# Reading a minibinder's interface with an anti-sigma factor antagonist

Our target is an anti-sigma factor antagonist from Pseudonocardiaceae: MVGELLEVKPLRDVSGARVLGLAGEVDLSTAPTLEKAILAALTEVNGKKLVVDMAEVTFLASAGMSALIAGRERAVEKGVEMVIAATPHGAAYRSLEIAGLIEVLSVQQEVAPPV

Our starting design is a 76-residue minibinder: SLEDFLAYLKSILEAPDAKKRVQEFFKNEEGRKAFKEAFEEFKKVSDEAIKSGDLKKVEPFYPLFDVAILYDHLNN

Co-folded model of the target and the binder:
Amino acid sequence: MVGELLEVKPLRDVSGARVLGLAGEVDLSTAPTLEKAILAALTEVNGKKLVVDMAEVTFLASAGMSALIAGRERAVEKGVEMVIAATPHGAAYRSLEIAGLIEVLSVQQEVAPPV
Amino acid sequence: SLEDFLAYLKSILEAPDAKKRVQEFFKNEEGRKAFKEAFEEFKKVSDEAIKSGDLKKVEPFYPLFDVAILYDHLNN
């Protein structure tokens, strides 16, 4: 969608995972869009894991973290592994690190880590 | 008290001029010290929340890290 603060990219497959790509800002106004996108992606994962790719996210506030936590809870309910991809020193990574959520949200540096 | 401080930070974030107030907040040494102390308490609560699996325990601290995130965004 052109002109929105948060872009939700089409789902794609990478190395046995379904990838939900995001770009832009996640704040109070756009967090509902993020949450809806995660929940929709979880209905289409078909036994694969879900990677929420936030490498192009430029701002992530607490409303966005709530959306990620809600997504994680739904993934657990469905038995789906959900991980977050965020580049080191990127805005999403810094926000998640400040909040202490790196380990609990399974934040990784790459969409499809080989190891 | 920690509760009063977190309520204060929330009021800053809810103000129409929140960006200005966050910038002004960090110019004050007493404010920076209070922020650091609150963040150390947040770390303890966060560690406990992770161990218990009850991540909602960190929600009262949202004003603390929203202020930190906004400040970082404005200055980087």
């Amino acid at each position: 969608m052109v002109g929105e603060l948060l872009e939700v990219k089409p789902l794609r497959d990478v190395s046995g995972a379904r990838v939900l790509g995001l770009a832009g800002e996640v704040d109070l106004s756009t967090a509902p869009t993020l949450e809806k996108a995660i929940l929709a992606a979880l209905t289409e994962v078909n036994g694969k894991k879900l990677v929420v790719d936030m490498a192009e996210v430029t701002f992530l506030a607490s409303a966005g973290m709530s959306a990620l936590i809600a997504g994680r809870e739904r993934a657990v309910e469905k038995g789906v592994e959900m991980v977050i991809a965020a580049t080191p020193h990127g805005a999403a990574y810094r926000s998640l690190e400040i909040a202490g959520l790196i380990e609990v949200l399974s934040v990784q540096q790459e969409v499809a880590p080989p190891v | 008290s920690l509760e009063d401080f977190l309520a204060y930070l929330k009021s800053i974030l809810e103000a129409p001029d929140a960006k200005k107030r966050v910038q002004e907040f960090f110019k004050n040494e007493e404010g920076r010290k209070a922020f650091k102390e609150a963040f150390e308490e947040f770390k303890k609560v966060s560690d406990e929340a992770i161990k218990s699996g009850d991540l909602k325990k960190v929600e009262p601290f949202y004003p603390l890290f929203d202020v930190a995130i906004l400040y970082d965004h404005l200055n980087n």

Nothing here is measured in a lab: the structures and the outcomes are all computed predictions.

Let's look at the site. The target offers one helix carrying S62, M65, S66 and I69, another carrying R94, S95, I98 and A99, and loops that include F59 and V104. The binder meets this surface mostly with helix 4, through L55, Y62, F65, D66, I69, D72 and H73, while helix 3 contributes F39.

Each trial makes one mutation in the best design so far, which we call the baseline. Both chains have an I69, and other numbers overlap too, so I always mark target residues as such. The rest are the binder's.

## Trial 1: D66N

Set against the baseline, D66N is predicted to bind worse. D66, on helix 4, hydrogen-bonds to both the backbone and the side chain of target S62. With asparagine, the binder can no longer be placed with confidence. The two side chains are nearly the same size, which suggests that the charge, or the pair of acceptor oxygens, matters.

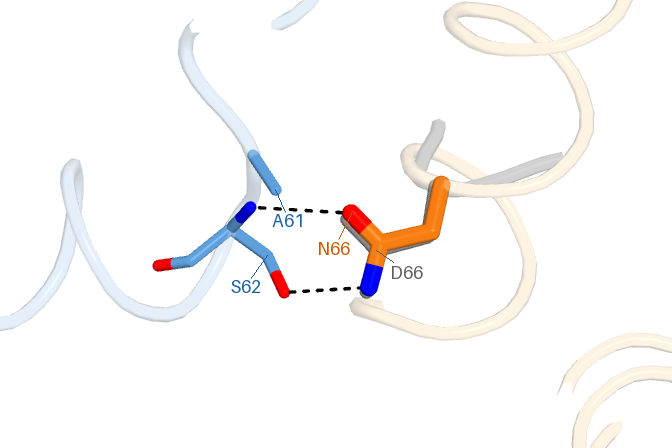
D66N beside target A61 and S62, with the old side chain in gray, the new one in orange and target residues in blue. In every panel, a dashed line is a polar contact in that particular model; some don't hold up in repeat predictions, and the text doesn't count them.

## Trial 2: H73M

In this model, H73M appears to leave the binder no better or worse at binding. Histidine on helix 4 rests against target F59, and so does methionine, while I50 picks up a contact with target V104. The target's ring seems to accept either neighbor. We keep histidine.

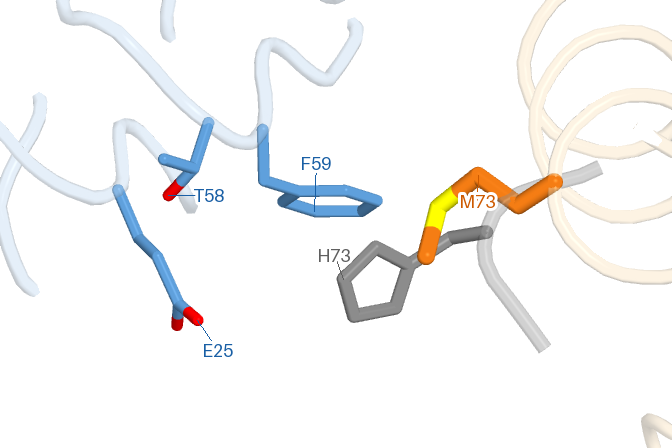
H73M with target E25, T58 and F59.

## Trial 3: S46Q

In the S46Q variant, the predicted interaction is preserved. Serine on helix 3 has no lasting contact with the target, whereas the longer glutamine hydrogen-bonds to the backbone of target A99. I50 also meets target V104. These additions bring no clear benefit, for reasons the contacts don't reveal, and the baseline stands.

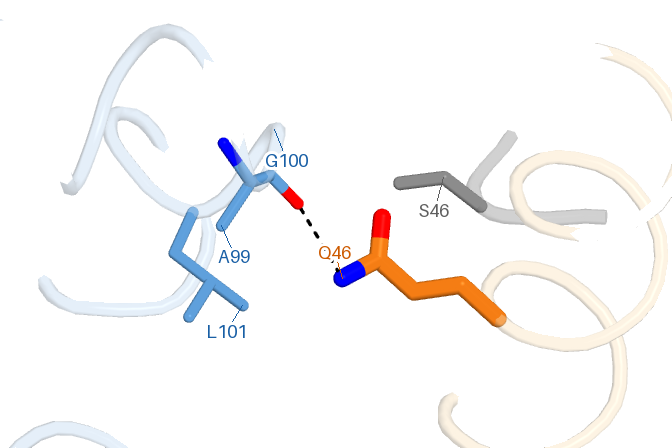
S46Q near target A99, G100 and L101.

## Trial 4: D66Y

The D66Y variant's predicted binding falls far below the baseline's. We exchange the small carboxylate that bonds to target S62 for a large, neutral ring, and no reliable binding arrangement emerges. Lost hydrogen bonds and crowding are both plausible causes.

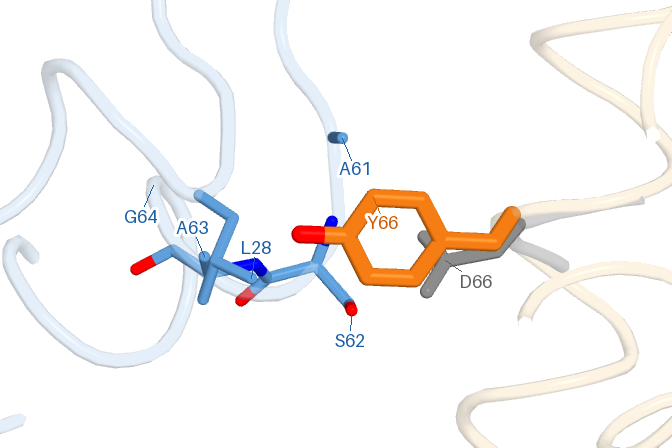
D66Y laid onto the earlier design's pose, with target L28, A61, S62, A63 and G64.

## Trial 5: F42Y

Compared with the baseline, F42Y is predicted to bind far better. Phenylalanine on helix 3 only grazes target I98 and A99. Tyrosine settles against target A99 and hydrogen-bonds to its backbone, and I50 gains target V104.

Notice that S46Q makes a similar bond and the same I50 contact without benefit. Perhaps the difference is that a rigid ring both packs and holds its hydroxyl in position. We carry F42Y forward.

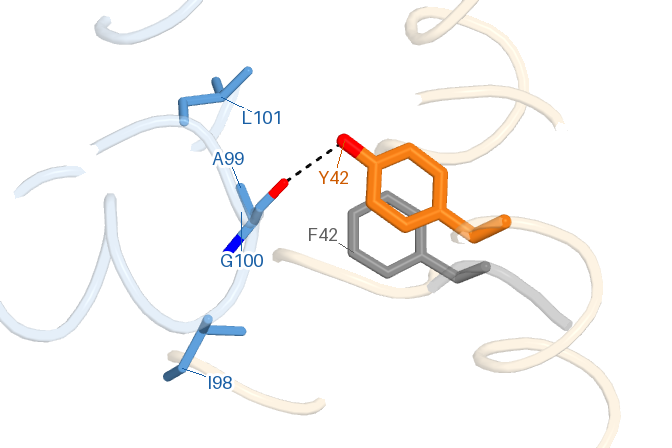
F42Y with target I98, A99, G100 and L101.

## Trial 6: I50H

In this model, I50H appears to make the binder worse at engaging the target. This helix 3 position touches target V104 before and after the mutation. A valine offers only hydrocarbon, so it probably suits isoleucine better than a polar ring.

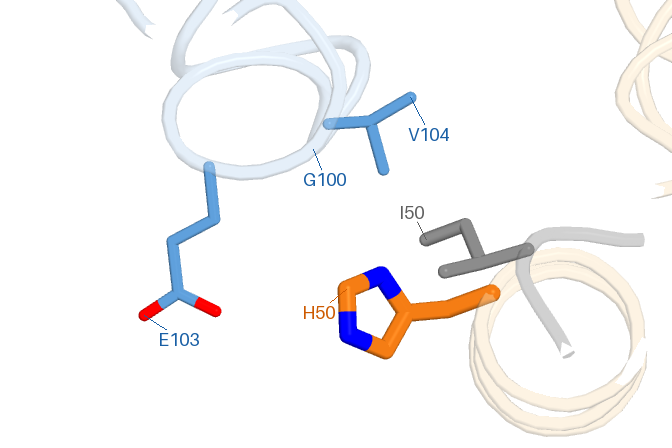
I50H near target G100, E103 and V104.

## Trial 7: L55S

In the L55S variant, the modelled interaction is weakened. Leucine, at the start of helix 4, lies against target I69, R72 and V104. Serine retains only target I69, and is probably too short and polar to cover this largely greasy patch.

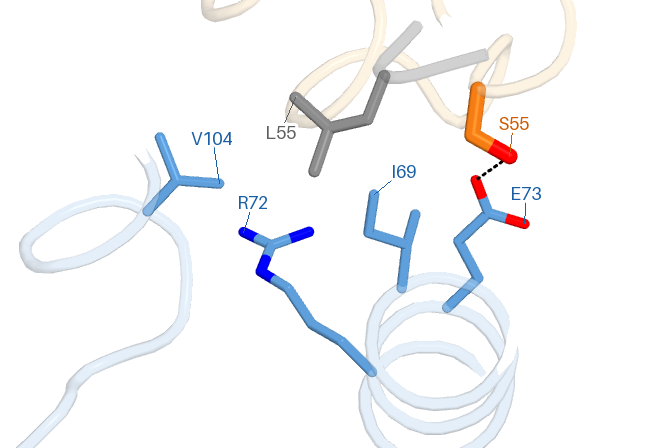
L55S with target I69, R72, E73 and V104.

## Trial 8: D66A

The D66A variant's computed binding underperforms the baseline by a wide margin. A methyl group cannot make aspartate's hydrogen bonds to target S62, and the binder's placement becomes uncertain. Even with Y42 present, the interface seems to depend on this polar anchor.

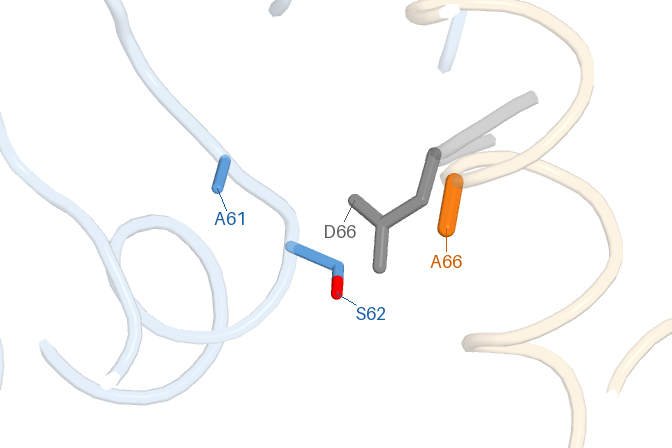
D66A beside target A61 and S62.

## Trial 9: I69A

Against the baseline, I69A comes out worse in the prediction. The binder's isoleucine, on helix 4, spans target F59 and S95, while alanine reaches only the former. Farther away, I50 loses target V104 and L55 loses target R72, so the smaller side chain may change how the whole binder sits.

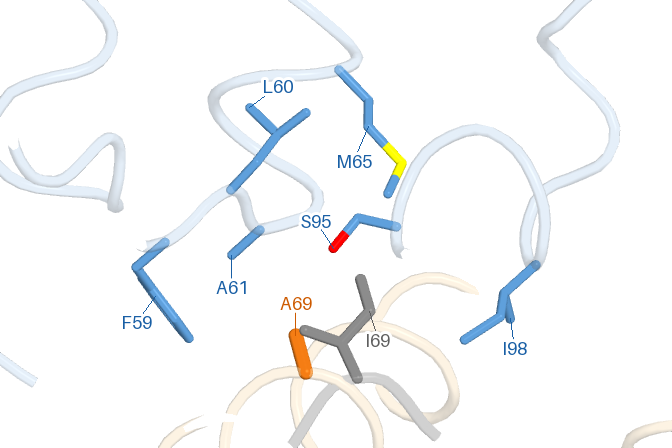
Binder mutation I69A among target F59, M65, S95 and I98.

## Trial 10: I69G

In this model, I69G appears to leave the binder far worse at binding. With no side chain, the position gives up target F59 and S95 and has no stable contact left. Glycine also tends to loosen helices, which may add to the cost of the missing packing.

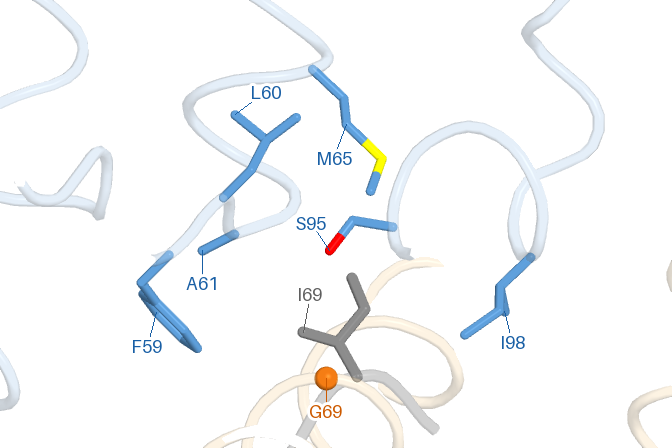
Binder mutation I69G among target F59, M65, S95 and I98.

## Trial 11: D66E

In the D66E variant, the predicted interaction is greatly weakened. Glutamate keeps the charge and still hydrogen-bonds to the backbone and side chain of target S62, although H73 loses target F59. The contacts alone hardly explain so large a drop. One possibility is that fitting an extra methylene into the same bonds pushes helix 4 out of position.

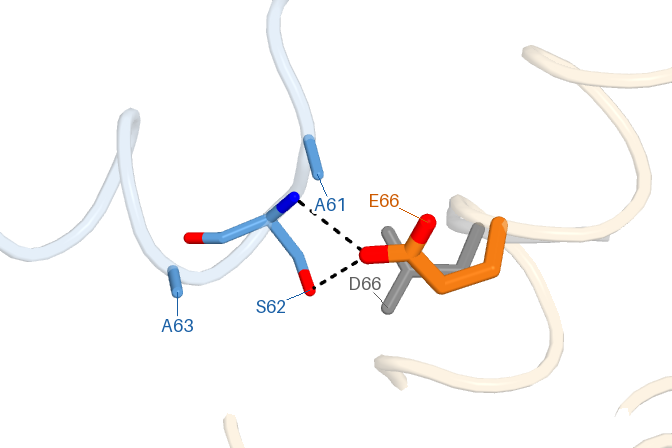
D66E beside target A61, S62 and A63.

## Trial 12: Y62T

The Y62T variant's expected binding trails the baseline's. Tyrosine on helix 4 lies across target S62 and S66 and hydrogen-bonds to the latter. Threonine touches only target S62. Meanwhile, F65 trades target A99 for target S62, and L55 loses target R72. A hydroxyl on so short a side chain apparently cannot stand in for tyrosine.

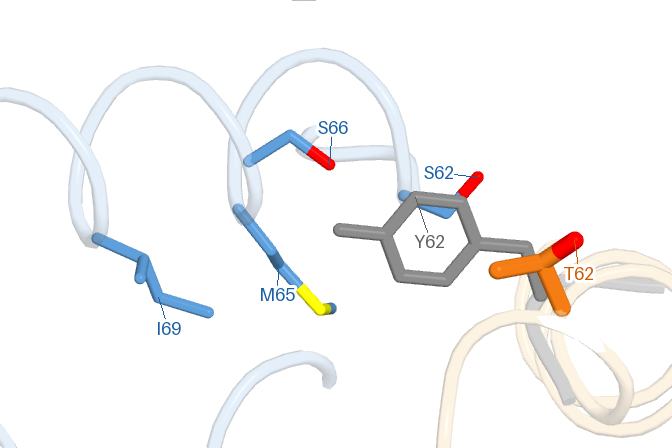
Y62T with target S62, M65, S66 and I69.

## Trial 13: L55W

Relative to the baseline, L55W is predicted to bind worse. Tryptophan keeps target I69 and V104 but exchanges target R72 for target L101, and the binder's I69 gains target A61. Since both serine and tryptophan fall short here, the patch seems to favor a medium-sized hydrophobic residue.

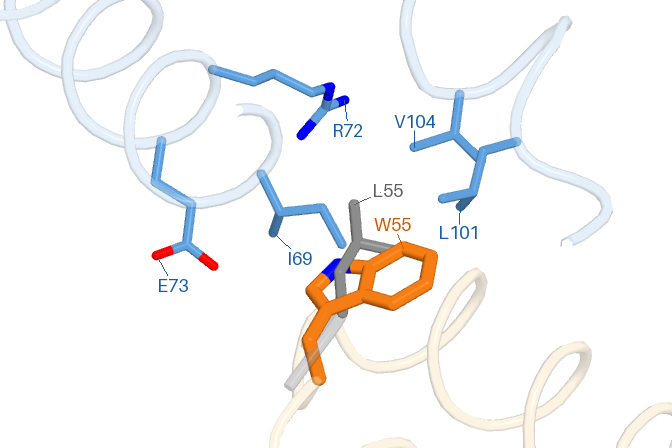
L55W with target I69, R72, E73, L101 and V104.

## Trial 14: N76T

In this model, N76T appears to make no real difference to binding. This is the binder's last residue, in a loop, and either side chain just brushes target R94. There is probably little at stake in so light a contact, and we keep asparagine.

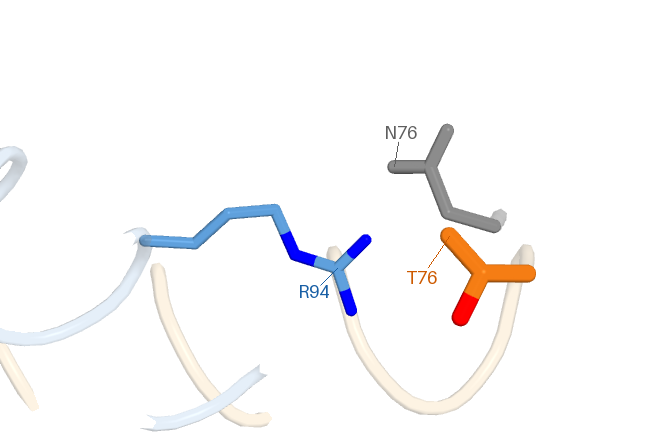
N76T near target R94.

## Trial 15: A68F

In the A68F variant, the computed interaction is weakened. Alanine on helix 4 scarcely reaches target I98. Phenylalanine makes full contact with it, but L55 loses target R72. The hydrophobic pairing is chemically reasonable, so the trouble may be bulk that disturbs the fit elsewhere.

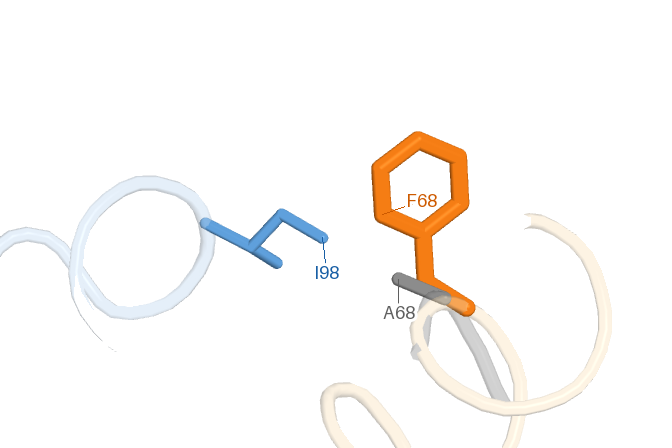
A68F beside target I98.

## Trial 16: Y62E

The Y62E variant's predicted binding underperforms the baseline. Glutamate stays against target S62 but loses tyrosine's packing and hydrogen bond with target S66, and L55 again parts from target R72. Together with threonine, this suggests that tyrosine's reach and broad ring suit this target helix.

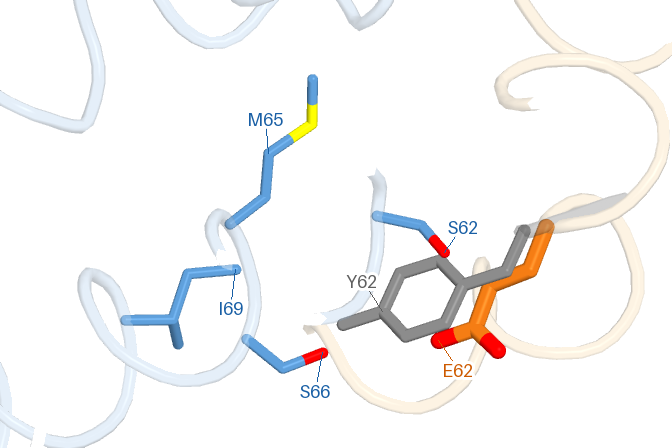
Y62E with target S62, M65, S66 and I69.

## Trial 17: S46R

Set beside the baseline, S46R is predicted to bind better. Where serine has no persistent partner, arginine reaches from helix 3 to hydrogen-bond with the backbone of target G100. K56 also forms a salt bridge with target E73, while F39 loses target I98 and H73 loses target F59.

A long hydrogen-bond donor plausibly suits this loop's backbone. Glutamine brings no gain here, but that trial lacks Y42, so the comparison is imperfect. S46R joins F42Y in the baseline.

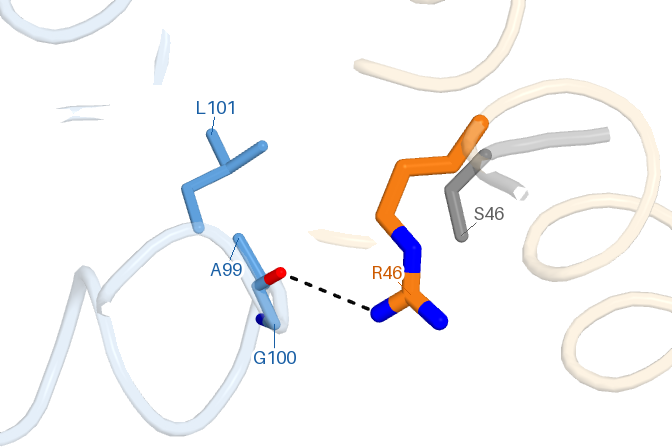
S46R near target A99, G100 and L101.

## Trial 18: F65L

In this model, F65L appears to leave the binder far better at binding. Phenylalanine on helix 4 contacts target M65 and A99, and leucine keeps only the latter. Around it, F39 regains target I98, and R46 moves its hydrogen bond from the backbone of target G100 to that of target A99, now resting against target G100.

We might infer that the smaller side chain lets helix 3 settle more comfortably onto the target. We carry F65L forward too.

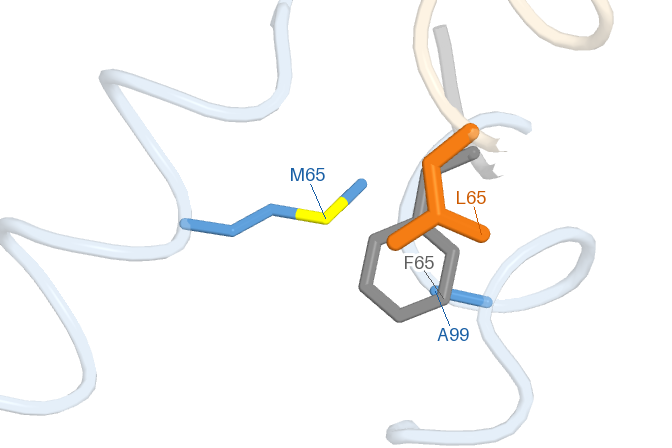
F65L with target M65 and A99.

## Trial 19: I69V

In the I69V variant, the predicted interaction holds at about the same level. The binder's isoleucine now touches target F59, M65, S95 and I98, and valine keeps all but the methionine. L55 loses target R72, and K56 loses its salt bridge to target E73. Unlike alanine or glycine on the earlier baseline, valine seems to supply enough hydrophobic bulk. Isoleucine stays.

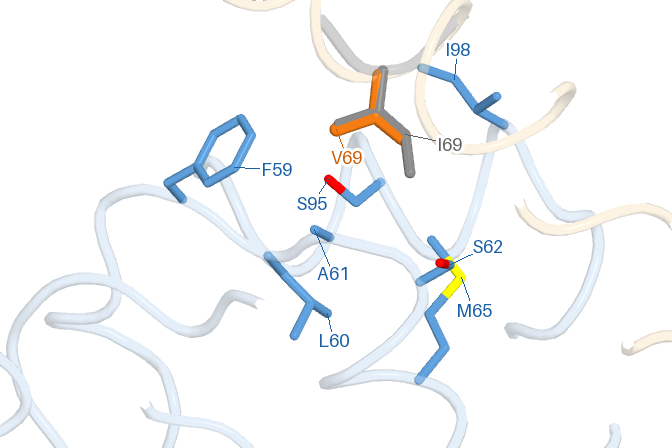
Binder mutation I69V among target F59, M65, S95 and I98.

## The resulting design

The best design of the series carries F42Y, S46R and F65L: SLEDFLAYLKSILEAPDAKKRVQEFFKNEEGRKAFKEAFEEYKKVRDEAIKSGDLKKVEPFYPLLDVAILYDHLNN

It is predicted to bind far better than the start, and its interface is modelled with confidence.

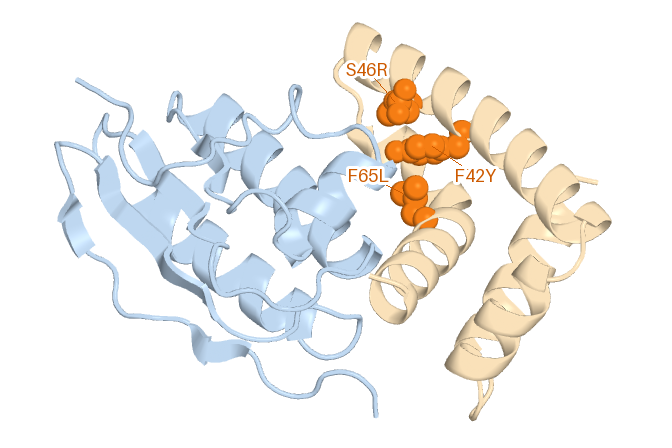
The whole final complex, with the target in pale blue, the binder in pale orange and the side chains that differ from the start as orange spheres.

## What this target wants from a binder

On helix 4, the predictions favor aspartate at 66, bonded to target S62, and tyrosine at 62, lying over target S62 and S66. Around these they favor medium-sized aliphatic residues: leucine at 55 against target I69, R72 and V104, leucine at 65 against target A99, and isoleucine or valine at 69 against target F59, S95 and I98.

On helix 3, they favor donors that reach the backbone around target A99, namely tyrosine at 42 and arginine at 46, along with hydrophobic isoleucine at 50 for target V104. F39 meets target I98, and K56 and D72 form salt bridges with target E73 and R94, respectively, though no trial mutates these positions. Positions 73 and 76 tolerate the substitutions we see here.

And what should we avoid? The predictions argue against replacing D66, even with a close relative, against threonine or glutamate at 62, and against cutting 55 or 69 down to a very small residue. They also disfavor the rings tried at 50, 55, 65 and 68, where a compact aliphatic side chain appears to fit this target better.